How does a small protein get a grip on a surface crowded with arginines? Each offers a positive tip for an acid to pair with and a long stem to pack against, but here they share space with aspartates and prolines, which have different needs. The site belongs to a CGNR zinc finger domain-containing protein from Actinomycetes, and the binder was an 88-residue helical miniprotein. All structures and outcomes here are a model's predictions, plausible but never measured.

The target: MLDDEALMQALNSTPVVDGRRRDLWRDDHELDRWAREHGGHGGDAERRWLRTARDALLAVESGAPAEPRLRRILAGVRKVPRPVPSGIEWHVEMPPERRPAVELVLAWADVKERLPGRLRPCGNPDCRLFLLDRSRANTARWCSMKTCGNRLKARRHQARTRETETGTGTETGPEAGTGTETGTGTGTETS

The starting binder: MSKKSEEELYEIAKEILEEEAEEYNEDIMPDAVIDLILSAYEEGDNEEEKINFMKEEASDLAKALGLENSEENAELYVKILKKFLERQ

Modelled complex:
């Protein structure tokens, strides 16, 4: 099964760059490299299932119903027990070309069960990245402080500075938000 | 009569998408759109039910893909589904 880092790499493979969404998995070479690190073989069918699975999970995390988007990815997938010297091991049977995509969906489902409410979109509305909040407080807002937390604070500060330079500025100081996350950001909400 | 394979159906849907997306751009993410067309094809017992499924799901997909004109894209997906069904 994929680990949480591999899941987050997949969910964050369509970042916004210069105001436009870029699909990093459009590069077949890069997607095949990712897939081979996670039990795949490369190839057209495998890549299309991986992109399909990633987009399905993005849609579900945006509020779309899960069943219609996961139906074809999971078709024919079965969990079967196998006897081993220590008891029983569970094995997931699946079409070989869908293995990385199925494992991506299963990793997502595992995160949702283990860490309910911890997988969230970044609080920056111009960002399409996700965060997985492992902190005790569970209040992280940004995919990372370096990527979005500081950028959003800088924009608010610049807006306040321009208003002050005109002599009619409204005082809006930056404040550190409460939050810790894997993205290393501290959210700031200023009034 | 033999049913078309998954790969055959995918390639037919892909051809139609490429024909209909005159301003095809990198933001559409065709694999997700094609999979939704194939999901709609599997839905219900008649064309009306398949089209209704697509209408319901297409807007959510376009929105999730970050497409600016989500309503226009949803209309495009319904059009592609109709053409796909004509080839079956």
């Amino acid at each position: 099964m994929l680990d949480d880092e591999a899941l987050m790499q997949a969910l964050n493979s369509t970042p916004v760059v210069d105001g436009r969404r870029r699909d990093l998995w459009r590069d077949d070479h890069e997607l095949d490299r990712w897939a081979r690190e996670h039990g795949g073989h490369g190839g057209d069918a495998e890549r299309r299932w991986l992109r399909t699975a990633r987009d399905a999970l993005l849609a579900v995390e945006s509020g779309a119903p899960a069943e219609p988007r996961l139906r074809r990815i999971l078709a024919g997938v079965r969990k079967v027990p196998r006897p081993v010297p220590s008891g029983i091991e569970w094995h997931v049977e699946m079409p070989p070309e869908r293995r990385p995509a199925v494992e991506l969906v299963l990793a997502w489902a595992d995160v949702k069960e283990r860490l309910p409410g911890r997988l969230r979109p970044c609080g920056n509305p111009d960002c399409r990245l996700f965060l997985l909040d492992r902190s005790r407080a569970n209040t992280a807002r940004w995919c990372s402080m370096k990527t979005c937390g500081n950028r959003l604070k800088a924009r608010r500060h610049q807006a306040r500075t321009r208003e002050t330079e005109t002599g009619t500025g409204t005082e809006t100081g930056p404040e550190a938000g409460t939050g810790t996350e894997t993205g290393t950001g501290t959210g700031t909400e200023t009034s | 009569m033999s049913k078309k394979s998954e790969e055959e159906l995918y390639e037919i849907a892909k051809e139609i998408l490429e024909e209909e997306a005159e301003e095809y751009n990198e933001d559409i993410m065709p694999d997700a759109v094609i999979d939704l067309i194939l999901s709609a094809y599997e839905e219900g017992d008649n064309e009306e039910e398949k089209i209704n499924f697509m209408k319901e799901e297409a807007s959510d997909l376009a929105k999730a893909l970050g497409l600016e004109n989500s309503e226009e894209n949803a209309e495009l997906y319904v059009k592609i589904l109709k053409k796909f069904l004509e080839r079956q």

Each mutant was built on and compared with the reference, the best design up to that point. Swaps always refer to the binder, and every arginine named belongs to the target.

The first mutant combined E6M and D35E. E6 had formed salt bridges with R48 and R72, while D35 paired with R72 and rested against the target's T52. It was predicted to bind far more loosely, and the model found no convincing placement for it. Methionine cannot form a salt bridge, and glutamate pushes the charge farther out, so either swap could have upset the pairing around R72.

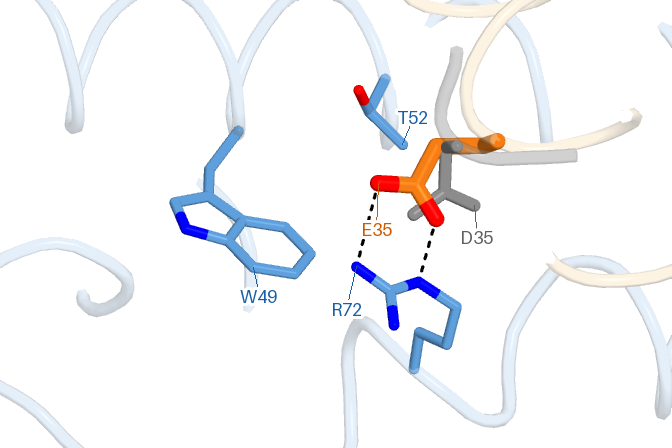
D35E beside target W49, T52 and R72, with the old side chain in gray, the new one in orange and target residues in blue. Dashes in these pictures mark polar contacts in a single prediction; only those that persist from model to model count as bonds in the text.

Next came E26P, L38I and E57Y. E26 had grazed R26, L38 lay against R72, and E57 touched the target's P68 while holding R69 through a salt bridge and a backbone hydrogen bond. The predicted call was enhanced binding, and all three entered the reference. P26 made no lasting contact, I38 stayed on R72, and Y57 lay across target P65 and P68. Aromatic rings stack well on prolines, which may have helped, as may the binder's D35 and L36 now reaching R69.

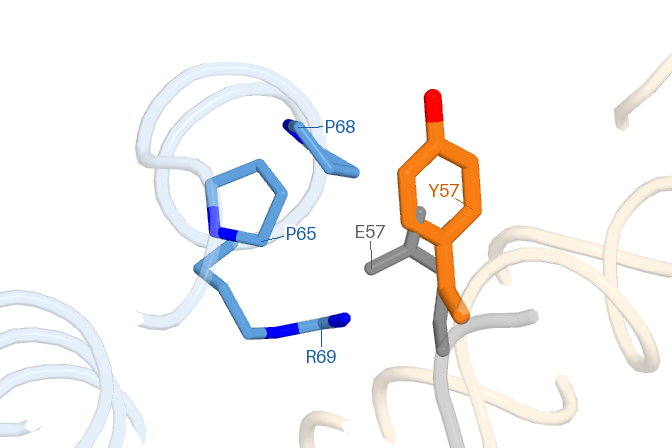
E57Y with target P65, P68 and R69.

I38D, E43D and Y57V changed the residues that packed against R72, paired with R71 and covered the two prolines, respectively. Predicted binding deteriorated sharply, leaving no reliable pose. An acid near R72 sounds attractive, but I38 had supplied nonpolar packing, and the other swaps shortened side chains that may have needed their reach.

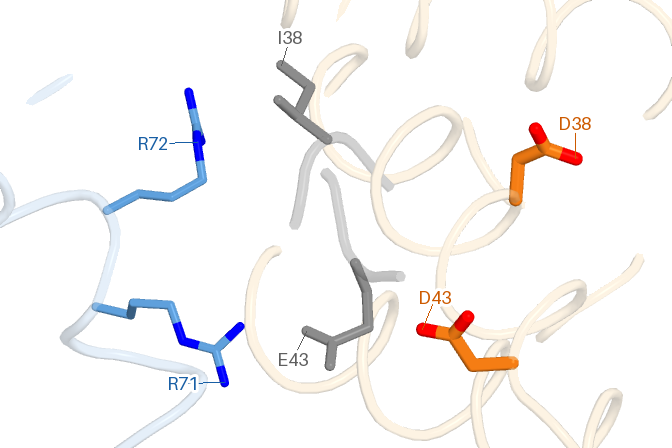
E43D and I38D near target R71 and R72, with the mutant laid onto the reference pose.

Another mutant paired E7K with L65W. E7 had a salt bridge to R48, and L65 a backbone hydrogen bond to R21. With these swaps, engagement was expected to be impaired. W65 kept that bond and spread over target T14, R21, D23 and D55, but K7 lost contact, the pose shifted, and the binder's M29 and A32 left D55. Reversing a charge near R48, or fitting in the bulky ring, may have cost more than the new packing earned.

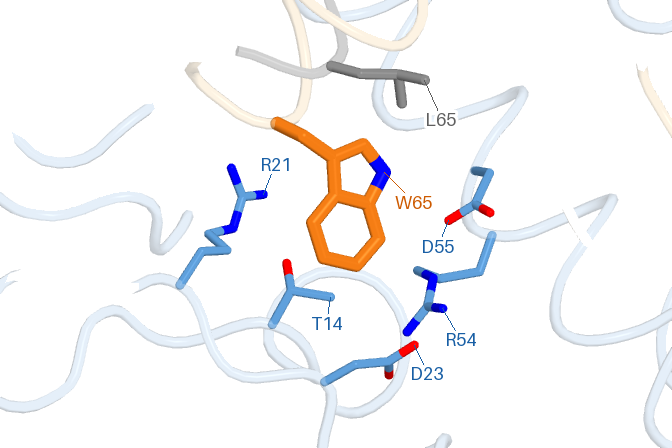
L65W among target T14, R21, D23, R54 and D55.

Y10F, M29N and D31E followed. Y10 had leaned on R48, M29 on R21 and the target's D55, and D31 had paired with R51 while sitting near the like charge of D55. Taken together, the swaps appeared to strongly disfavor binding, and the model could not place the binder with confidence. A lost hydroxyl, lost methionine packing or a repositioned acid could each have been responsible.

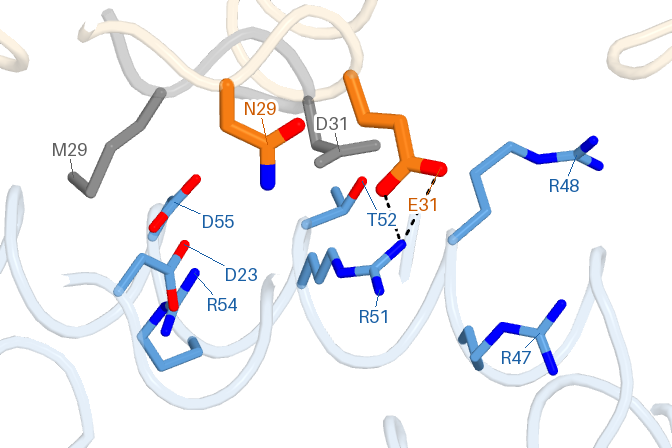
D31E and M29N near target D23, R47, R48, R51, T52, R54 and D55.

E6D and A64N replaced a glutamate touching target W49 and R72 and an alanine nestled against target A59. The result was a large loss of predicted affinity. D6 still paired with R72 but no longer packed on W49, N64 traded A59 for a backbone hydrogen bond to R21, and the binder's D35 let go of R69. Keeping the charge at position 6 may not have made up for the lost packing.

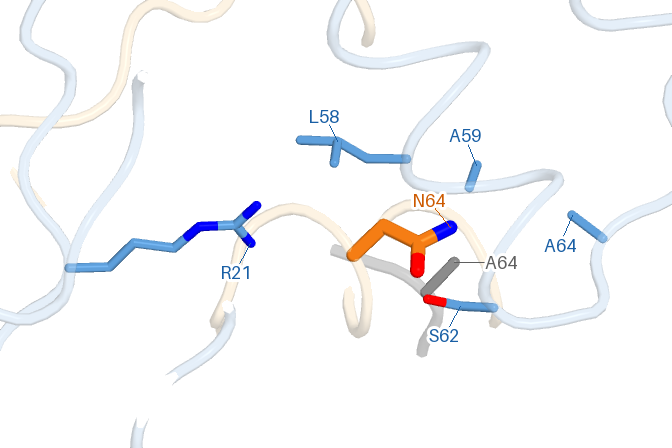
A64N with target R21, L58, A59, S62 and A64.

E6Q, D35H and L36Q altered that same glutamate, the aspartate bridging R69 and R72, and a leucine lying on R69. This mutant was predicted to bind much more loosely and had no dependable pose. The likeliest reason was the removal of two negative charges beside R72.

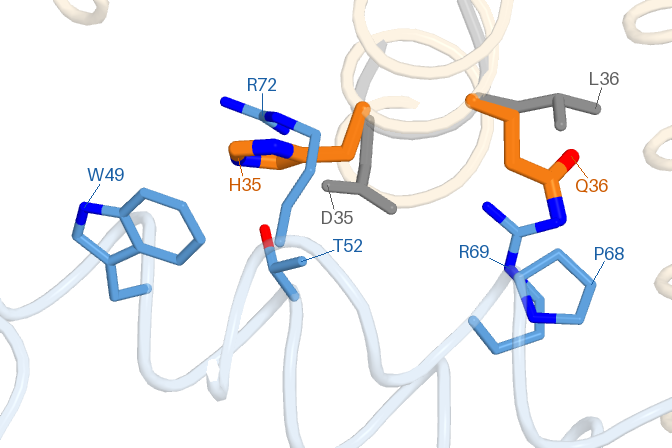
D35H and L36Q near target W49, T52, P68, R69 and R72, with the mutant laid onto the reference pose.

In the mutant carrying E7V, A32E and D35A, the old residues had paired with R48, packed on the target's D55, and bridged R69 and R72, respectively. The prediction was greatly reduced binding. E32 reached R69 and touched D55, but V7 and A35 only brushed the target, and the shifted pose cost the binder contacts at positions 57, 64 and 65. One new salt bridge, from an acid crowding another acid, was probably a poor trade.

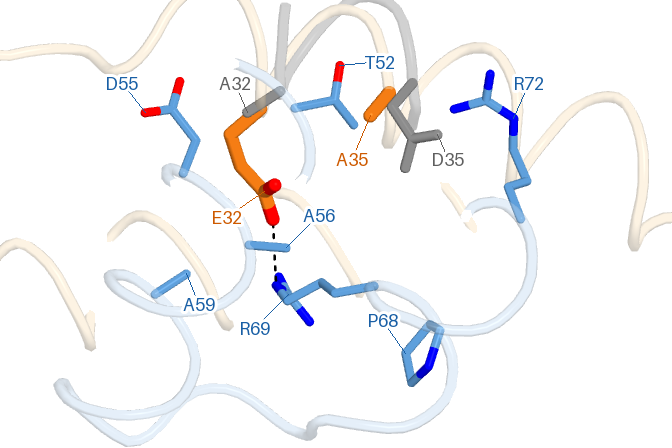
A32E and D35A with target T52, D55, A56, A59, P68, R69 and R72.

Y10L, I38L and Y57E changed the side chains lying on R48, R72 and the prolines, with the last two swaps restoring starting residues. The takeaway was that predicted binding deteriorated. Both leucines kept their partners and E57 paired with R69 again, but it no longer covered the prolines, and the pose moved. This fitted a preference for tyrosine at 57, without isolating it.

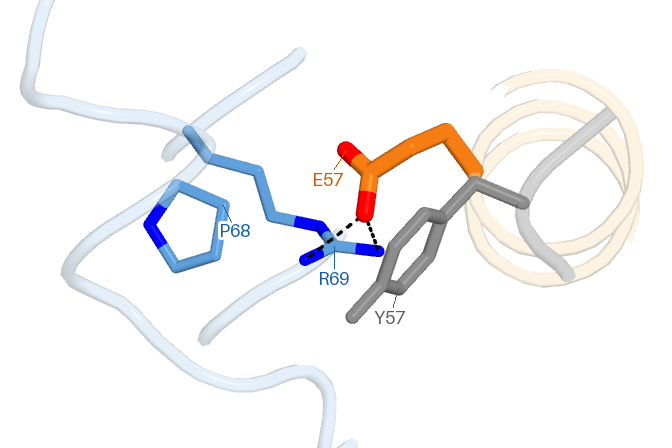
Y57E with target P68 and R69, the old binder laid onto the new pose.

Y10Q, Y57W and L61D again replaced the tyrosines on R48 and the prolines, plus a leucine that skimmed the target's A59. Engagement was expected to be severely impaired, and no credible pose emerged. Tryptophan may have been too large, or the polar replacements may have stripped away useful packing.

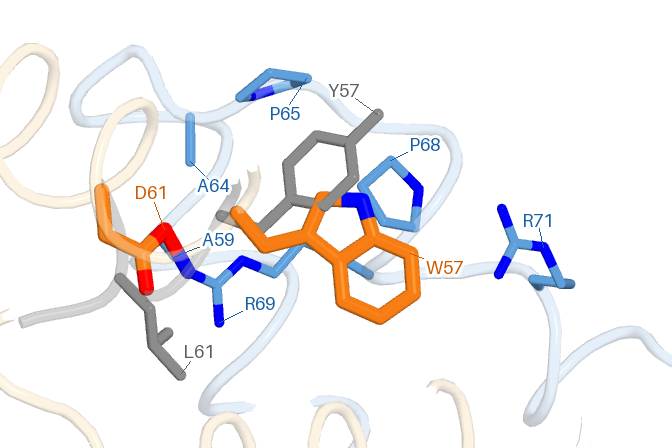
Y57W and L61D near target A59, A64, P65, P68, R69 and R71.

Then came M29S, A32S and L65Y. M29 and A32 had both packed against the target's D55, and M29 and the backbone of L65 touched R21. As a set, the swaps appeared to favor binding in the model, and they were carried forward. S29 made only glancing contact, but S32 and Y65 both hydrogen-bonded to D55, and Y65 also packed against target T14 and R21. Hydroxyls suit a carboxylate, so this plausibly gave D55 better partners than it had in nonpolar side chains.

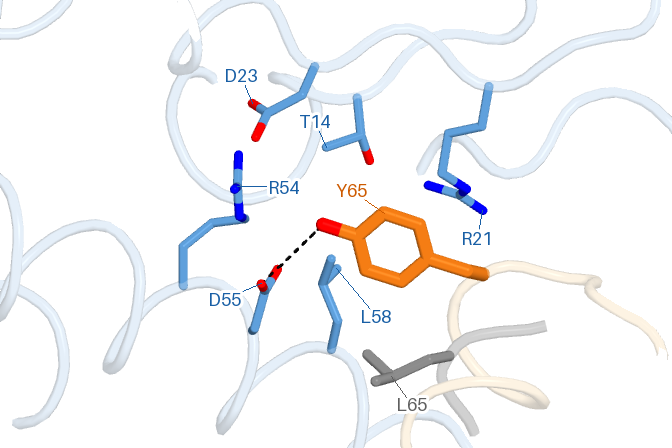
L65Y among target T14, R21, D23, R54, D55 and L58.

S39W, E43D and L61N changed a serine at the fringe of R69 and R72, the glutamate paired with R71, and a leucine now resting on the target's D55. Predicted affinity fell steeply, with no trustworthy pose. Crowding by tryptophan was one possible cause, though shortening E43 and making L61 polar had each featured in an earlier large drop.

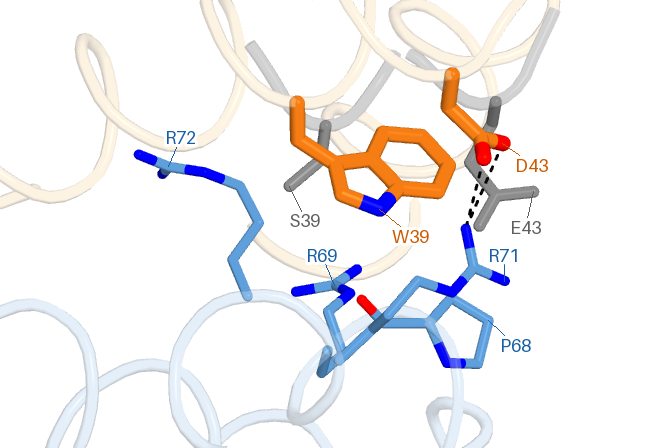
S39W and E43D near target P68, R69, R71 and R72.

S29E and D31L replaced a serine lightly touching target D23 and R51, and the aspartate that packed on R48 and paired with R51. The pair was predicted to bind far more loosely, and the model could not dock it convincingly. Leucine gave up the salt bridge, while the new glutamate may have been repelled by the target's nearby aspartates.

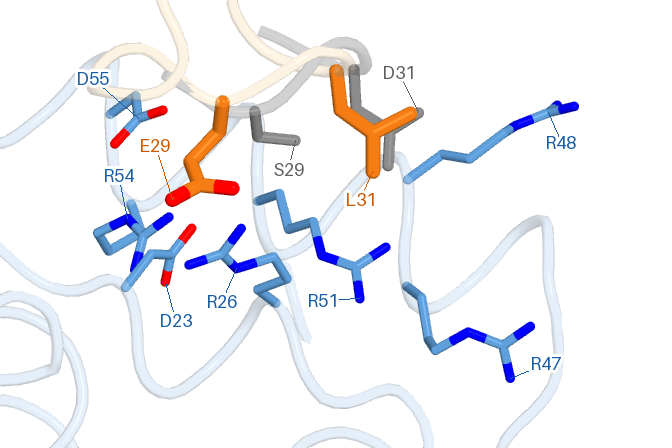
D31L and S29E near target D23, R26, R47, R48, R51, R54 and D55, with the mutant laid onto the reference pose.

E43P and A64L changed the partner of R71 and an alanine that touched target L58 and bonded to R21 through its backbone. The predicted call was sharply reduced binding. L64 kept those contacts and added the target's D55, but P43 lost R71, and the binder's D35 and E42 lost bridges to R69 and R72. Proline may have reshaped its loop, or leucine may have nudged the helices out of position.

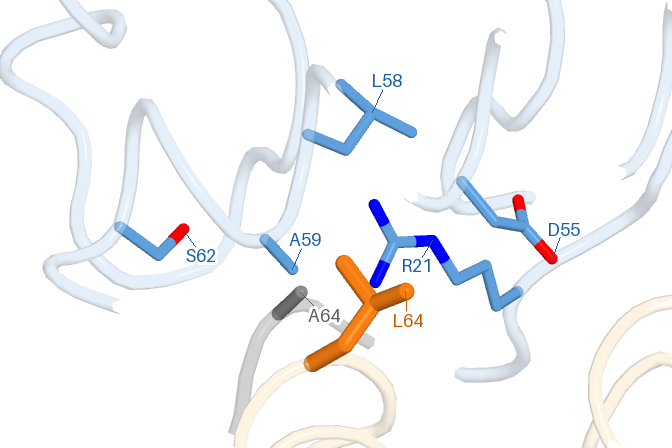
A64L with target R21, D55, L58, A59 and S62.

L36A and E47I involved a leucine that by now only brushed R69 and a glutamate with no lasting target contact. Predicted binding improved, and both swaps were kept. Neither new residue held the target. Elsewhere, the binder's D60 took over R69 from D35, and F53 replaced Y57 on the target's P68. These exchanges did not clearly explain the gain.

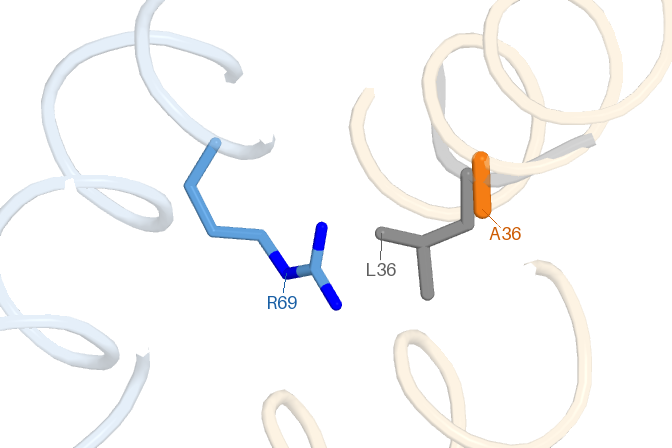
L36A beside target R69.

That mutant was the best overall, with a confidently modelled interface and much better predicted binding than the start. It carried E26P, M29S, A32S, L36A, L38I, E47I, E57Y and L65Y.

Its sequence: MSKKSEEELYEIAKEILEEEAEEYNPDISPDSVIDAIISAYEEGDNIEEKINFMKEYASDLAKAYGLENSEENAELYVKILKKFLERQ

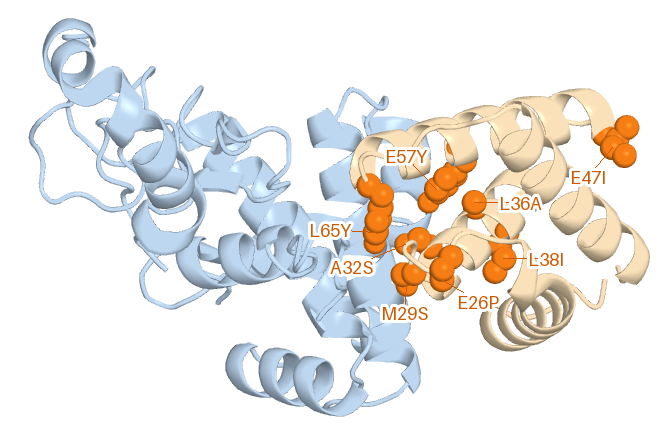
The final complex, with the target in pale blue, the binder in pale orange and side chains that differ from the start as orange spheres.

Since swaps always came in groups, the lessons for single positions are inferences. The predictions favor a binder that meets the arginines with well-placed acids: E6, D35 and E42 for R72, E7 for R48, D31 for R51, E43 for R71 and D60 for R69. They favor packing alongside those charges, with Y10 on R48, I38 on R72, and the rings of F53 and Y57 on the target's P68 and R69. For the target's D55 they favor hydroxyl donors, S32 and Y65, with a small alanine at binder position 64 against target L58 and A59. They argue against neutralizing, reversing or even resizing the acids at 6, 7, 31, 35 and 43, adding acids near the target's D55, making L61 polar, or enlarging the binder's A64.